Engineer: The target is UPF0260 protein Sbal_1871 from Shewanella baltica: MAFWQSKTLAQMSATEWESLCDGCGKCCLNKLIDDETEDLYYTNAACLLLDHQTAGCQHYSDRFTHVPQCTVITIDNIHELTWLPDSCAYRRLAAGRELPSWHPLLTGSKEAMHLAGMSIQGKVVDERRVKDIEDHIVLWPLKDVD

The starting nanobody is: EVQLVESGGGVVQPGGSLRLSCAASGFTFSDYNMYWYRQAAGIERELIAAILSDGSTEYVDSVKGRFTISRDNSENTMYLQMNSLRAEDTGLYYCARRIYDPHGFIIRLRRIWGQGTLVTVSS

A model of the two together, with the target as the first chain:
């Protein structure tokens, strides 16, 4: 059995935990939450560190020096991150669901994920070039995955 | 202190007109998009019109062609000219300024509201 099938999230090593991230880049997108309705909207306005082709963080190891408010997904906060997309392995495993078939742990690379349209690849703009964030609302990050 | 004060509401017959005003203070009015909302009894507030800082305007379908939003940046005032009023236009009318409140990659969309001005359309 693979470790994500045989272990609880709390039983995973740090290396195992980090490997669950598919590298889709969606958590690096600016998101709007309406303070009155709690409606969630993703935007295509991406963190200034995000590589738009690889969907990777350009300064991952020292990202907090550049973006001190960057999100870290941990066992302690996973249940509070209600904005995580349906495709996110952390959200899926916390809910007892399986990894998507295109997940890099199953396929060996990000290629199937990109081809399935499940990453930010080629779909985003640098947040510093955004004038009105509401003009940048997009629907594709919240598409259901089954 | 940011304040928004609506005025111009009243009782009007169907087909009539009213002009609402929103007096703004405590911020650089010309830099901000401004919004009109309305709230009928028992219903959530709904956005009905917006005027951007560049002067461009947007309307929901139910008021398009009947309502005109405008602004006078020299007087720090936004207006809503309401024509061809209908019974379903009855409600409290609020002006609002939107605030984007970022916490990392989560941006909370908040609003600063005025007190509202009542519009009643009845015979």
């Amino acid at each position: 059995m693979a470790f994500w099938q045989s272990k609880t999230l709390a039983q995973m090593s740090a290396t195992e935990w980090e490997s669950l991230c598919d590298g889709c880049g969606k958590c690096c997108l600016n998101k709007l939450i309406d303070d009155e309705t709690e409606d969630l909207y993703y935007t295509n306005a991406a963190c200034l560190l995000l590589d738009h082709q690889t969907a990777g963080c350009q300064h991952y190891s020292d990202r907090f020096t550049h973006v001190p408010q960057c999100t870290v997904i941990t066992i302690d906060n996973i249940h509070e991150l209600t904005w995580l997309p349906d495709s996110c392995a952390y959200r899926r495993l916390a809910a007892g669901r399986e990894l998507p078939s295109w997940h890099p742990l199953l396929t060996g690379s990000k290629e199937a994920m990109h081809l399935a349209g499940m990453s930010i690849q080629g779909k985003v703009v640098d947040e510093r070039r955004v004038k009105d964030i509401e003009d940048h609302i997009v629907l594709w990050p919240l598409k259901d995955v089954d | 202190e940011v304040q928004l004060v609506e005025s111009g509401g009243g009782v009007v017959q169907p087909g009539g007109s009213l002009r609402l005003s929103c007096a703004a203070s405590g911020f650089t009015f010309s830099d901000y998009n401004m919004y009109w909302y309305r709230q009928a009894a028992g219903i959530e507030r709904e956005l009905i019109a917006a005027i951007l800082s560049d002067g461009s305007t947007e309307y929901v379908d139910s008021v398009k062609g009947r309502f005109t939003i405008s602004r006078d940046n020299s007087e720090n005032t936004m207006y809503l000219q309401m024509n061809s009023l209908r019974a379903e236009d009855t409600g409290l009318y609020y002006c609002a300024r939107r605030i984007y409140d970022p916490h990392g990659f989560i941006i909370r969309l908040r609003r600063i509201w005025g007190q509202g001005t009542l519009v009643t359309v009845s015979s």

Where do they meet?

Analyst: Numbering runs sequentially along each chain. Binder CDR3 residues F105, I107 and L109 form backbone hydrogen bonds along target K31, I33 and D35. Nearby lie the target's hydrophobic L32 and acidic D34 and E134. All structures and outcomes here are computed, not measured.

Engineer: What happens with binder swaps F105->D and R110->T?

Analyst: F105 rests against target N30, C47 and V67, and R110 against D35. The pair is slightly disfavored by the calculation. D105 keeps the backbone bond and adds a salt bridge to target K31, while T110 still touches D35. Lost ring packing may outweigh the new bridge, though neither swap is isolated.

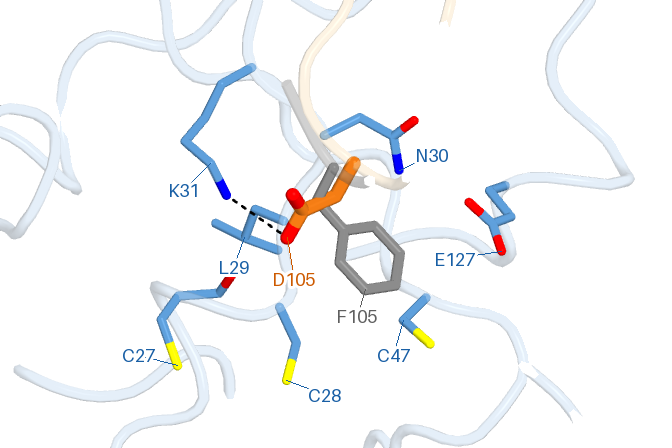
F105->D near target N30, K31 and C47, with the old side chain gray, the new one orange and target residues blue. Here and below, any dashes link polar atoms that lie close in one sampled model; the description keeps to bonds found in a majority of the models.

Engineer: And F105->P alone, replacing that same ring?

Analyst: Predicted binding is about unchanged, so the start remains the working design. Proline keeps the backbone bond to target K31. Binder N33 gains a hydrogen bond to target D132, and binder H103 and G104 to target Q69, perhaps offsetting the lost packing.

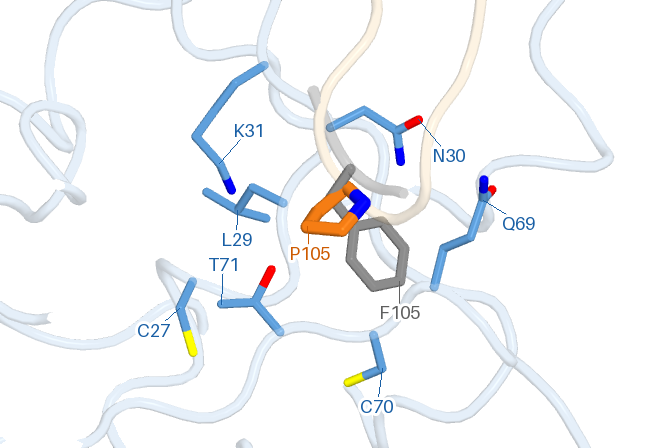
F105->P near target N30, K31 and Q69.

Engineer: What about F105->I with I107->L?

Analyst: Besides F105's ring, this replaces I107, which lies against target N30 and L32. The step is predicted to weaken binding greatly. No reliable pose emerges, so contacts cannot explain it. Possibly isoleucine's beta branching at 107 supports the extended backbone.

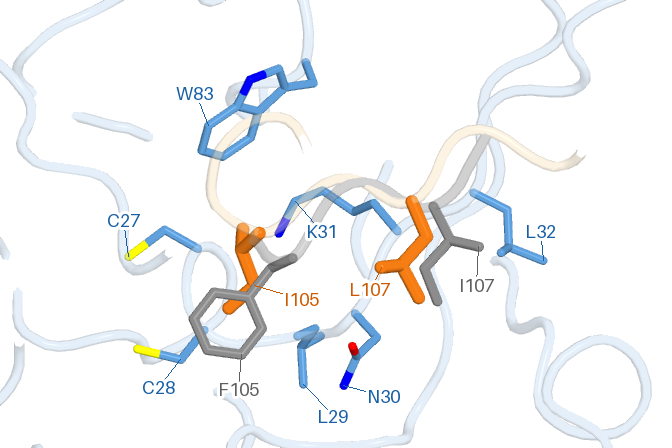
F105->I and I107->L near target N30, K31 and L32.

Engineer: What does P102->R do?

Analyst: P102 has no stable contact. The calculation is indifferent, and proline stays. R102 hydrogen-bonds to target N30 and pairs with E127, but binder E58 approaches target D135, and that repulsion may cancel the gain.

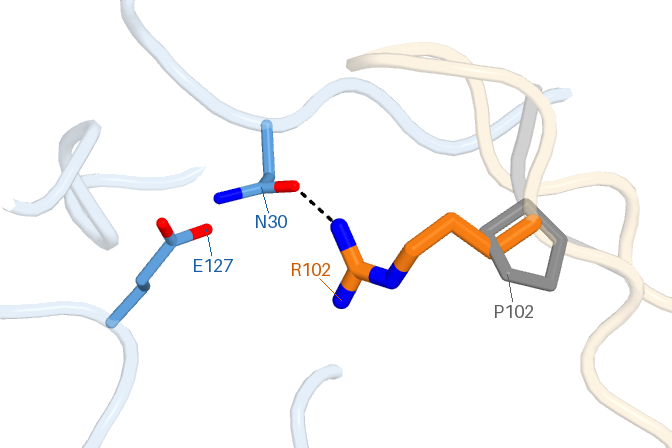
P102->R near target N30 and E127.

Engineer: And L109->F with R110->P?

Analyst: L109 lies against target D34 and bonds to the backbone on either side; R110 touches D35. The calculation strongly disfavors the pair and yields no trustworthy pose. Proline might distort the neighboring backbone pairing, but that is conjecture.

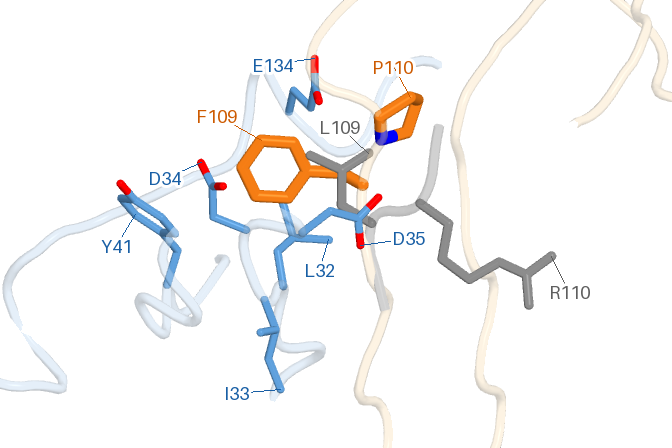
L109->F and R110->P near target I33, D34 and D35.

Engineer: How about binder N33->K and R111->H?

Analyst: N33, in CDR1, grazes target D132, while R111 forms a salt bridge with D34. Predicted binding hardly moves, and neither is kept. K33 bridges to target D132, but H111 only brushes D34, plausibly trading one charge pair for another.

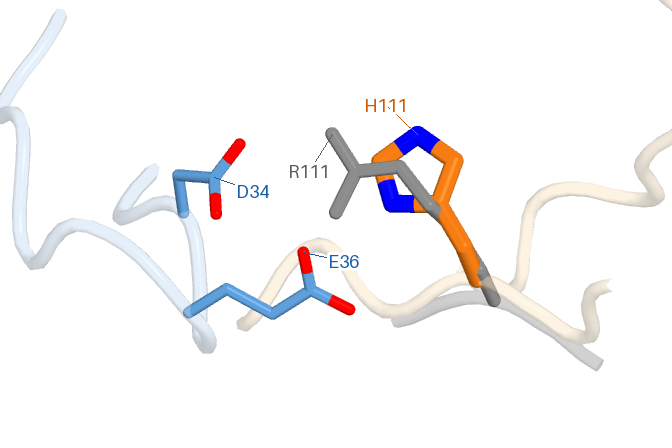
R111->H near target D34 and E36.

Engineer: What about L52->R?

Analyst: L52, in CDR2, has no lasting target contact. The swap is predicted to strengthen binding and enters the working design. R52 forms salt bridges with target D132 and D135, and binder N33 hydrogen-bonds to D132. The positive charge likely helps by engaging this acidic patch without sacrificing an existing contact.

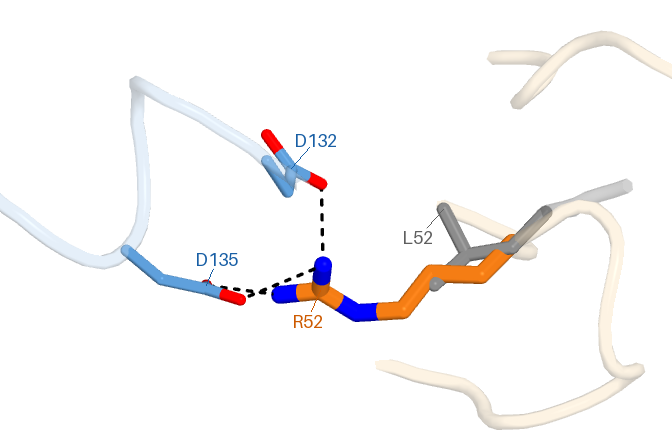
L52->R near target D132 and D135.

Engineer: And F105->P together with L109->F?

Analyst: These replace the ring against target N30, C47 and V67 and the leucine along I33 and D35. The calculation rates the step about level, so it is set aside. Both positions keep their backbone bonds. P105 touches target Q69, and F109 covers L32, I33, D34 and Y41. Packing gained at 109 may balance packing lost at 105 and 110. With phenylalanine tolerated here, P110 looks the likelier cause of the earlier drop.

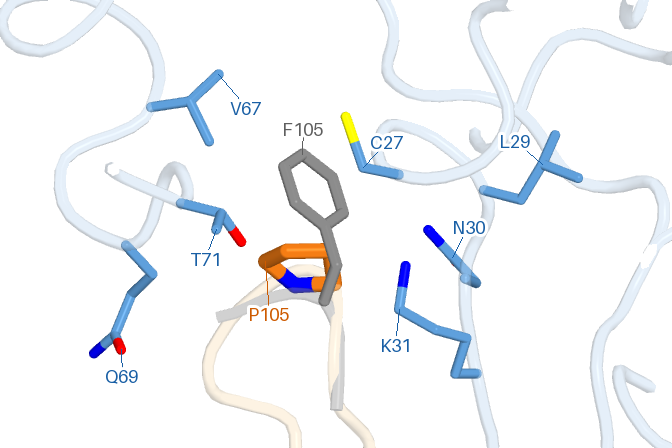
F105->P near target K31, V67 and Q69.

Engineer: What if L109->F comes with H103->R?

Analyst: L109 has those same backbone bonds, and H103 has no consistent partner. This is predicted to improve binding slightly, and both carry forward. R103 also lacks a partner, while F109 lies against target L32, I33 and D34. Binder Y35 gains a hydrogen bond to target E134, and binder R111 a bridge to target E36, though R110 loses its hold on D35. The ring's broader packing may help, but its share is not isolated.

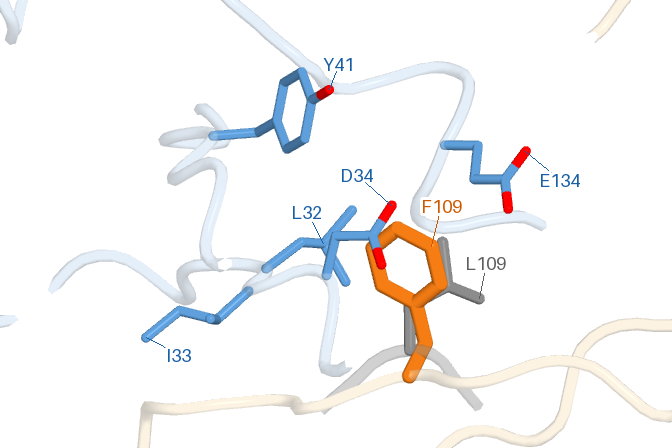
L109->F near target L32, I33 and D34.

Engineer: How do R98->F and R110->T fare?

Analyst: R98 rests on target E134 and pairs with its charge; R110 now just skims D35 and E36. Predicted binding is essentially the same, so both arginines stay. F98 keeps the packing without the salt bridge, and T110 hydrogen-bonds to target E36, possibly compensating.

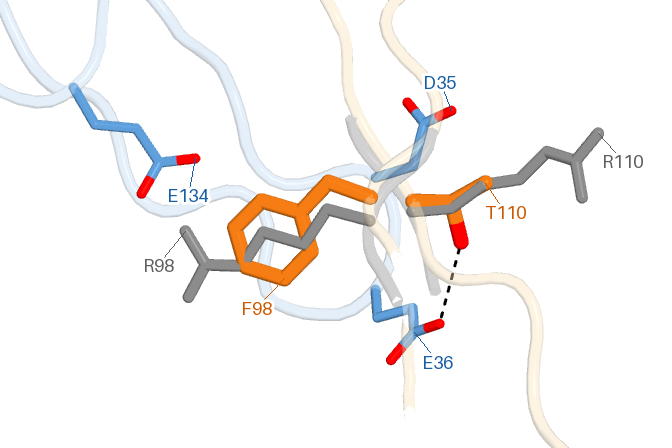
R98->F and R110->T near target E134, D35 and E36.

Engineer: And binder N33->A with F109->W?

Analyst: N33 hydrogen-bonds to target D132, and F109 covers L32 through D34. The step is predicted to impair binding severely. A33 scarcely reaches target D132, while W109 keeps its backbone bonds but trades packing against I33 for Y41. Binder R52 loses its bridge to target D132, binder Y100 loses its hydrogen bond to target E134, and binder D54 nears the like-charged target D135. The polar network seems disrupted, and either swap could be responsible.

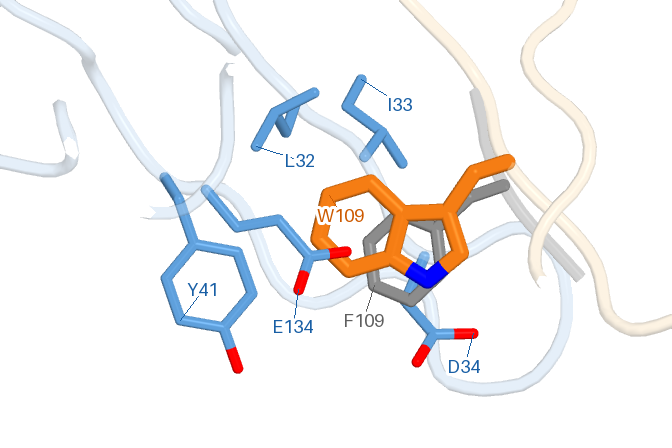
F109->W near target L32, D34 and Y41.

Engineer: What about S56->R with P102->R?

Analyst: Neither S56, in CDR2, nor P102 holds a steady contact. The pair is favored by the calculation and joins the working design. R56 bridges to target D135, R102 hydrogen-bonds to target N30, and F109 reaches target Y41. Since P102->R alone is neutral, R56 is the likelier contributor, although that comparison involves an earlier design.

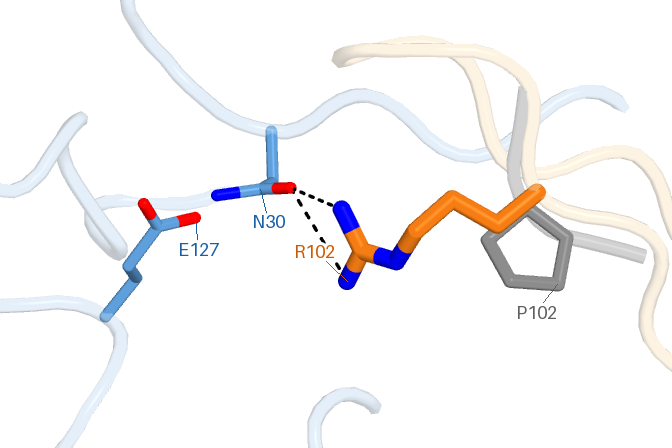
P102->R beside target N30 and E127.

Engineer: And R102->H with R111->Y?

Analyst: R102 bonds to target N30, and R111 bridges to D34 and E36. This is predicted to weaken binding, so both are dropped. H102 finds no stable partner, and Y111 merely grazes target D34. Losing the arginines' reach and charge probably explains it.

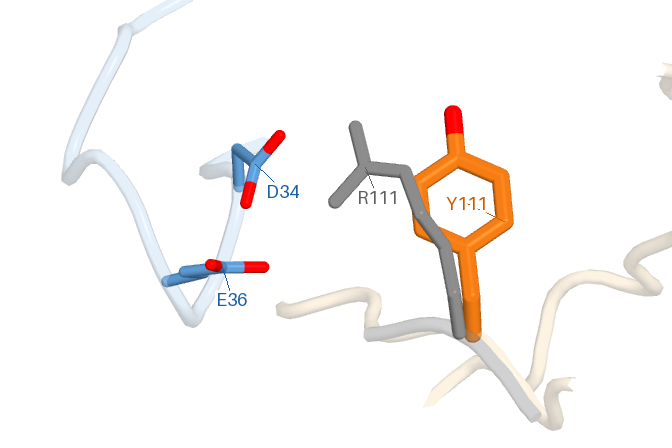
R111->Y near target D34 and E36.

Engineer: What about F105->N with R111->N?

Analyst: F105 still sits against target N30, C47 and V67, and R111 pairs with D34 and E36. The calculation slightly disfavors the step. N105 keeps the backbone bond to target K31, touches L29 and hydrogen-bonds to C27's backbone, while N111 has no lasting contact. The new contacts may partly cushion the lost salt bridges.

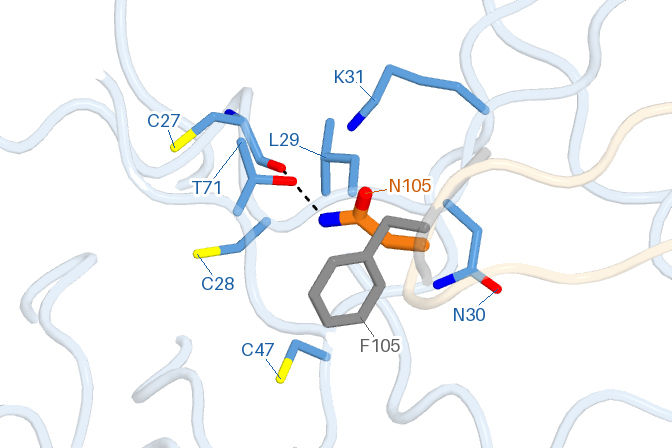
F105->N near target C27, L29 and K31.

Engineer: Which design comes out best overall?

Analyst: The one carrying L52->R, S56->R, P102->R, H103->R and L109->F. It is predicted to bind far better than the start, with a confidently modelled interface: EVQLVESGGGVVQPGGSLRLSCAASGFTFSDYNMYWYRQAAGIERELIAAIRSDGRTEYVDSVKGRFTISRDNSENTMYLQMNSLRAEDTGLYYCARRIYDRRGFIIRFRRIWGQGTLVTVSS

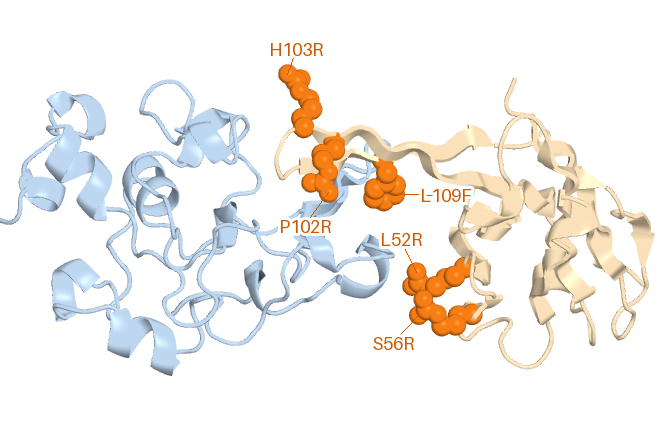
The whole final complex, with the target pale blue, the binder pale orange and side chains that differ from the start as orange spheres.

Engineer: So what does this target want from a binder?

Analyst: The predictions favor a CDR3 whose positions 105, 107 and 109 pair with the target backbone from K31 to D35, supported by hydrophobic packing from binder Y100, I106, I107 and F109. Position 105 accepts phenylalanine or proline. Around this core, they favor positive side chains facing acids: arginines at 52 and 56 toward the target's D132, E134 and D135 patch, and at 111 toward D34 and E36. Binder N33, Y35 and R102 add hydrogen bonds.

They argue against giving up R111's salt bridges without compensation. The strongest warnings concern paired swaps, so individual blame is uncertain: F105->I with I107->L, L109->F with R110->P, and N33->A with F109->W.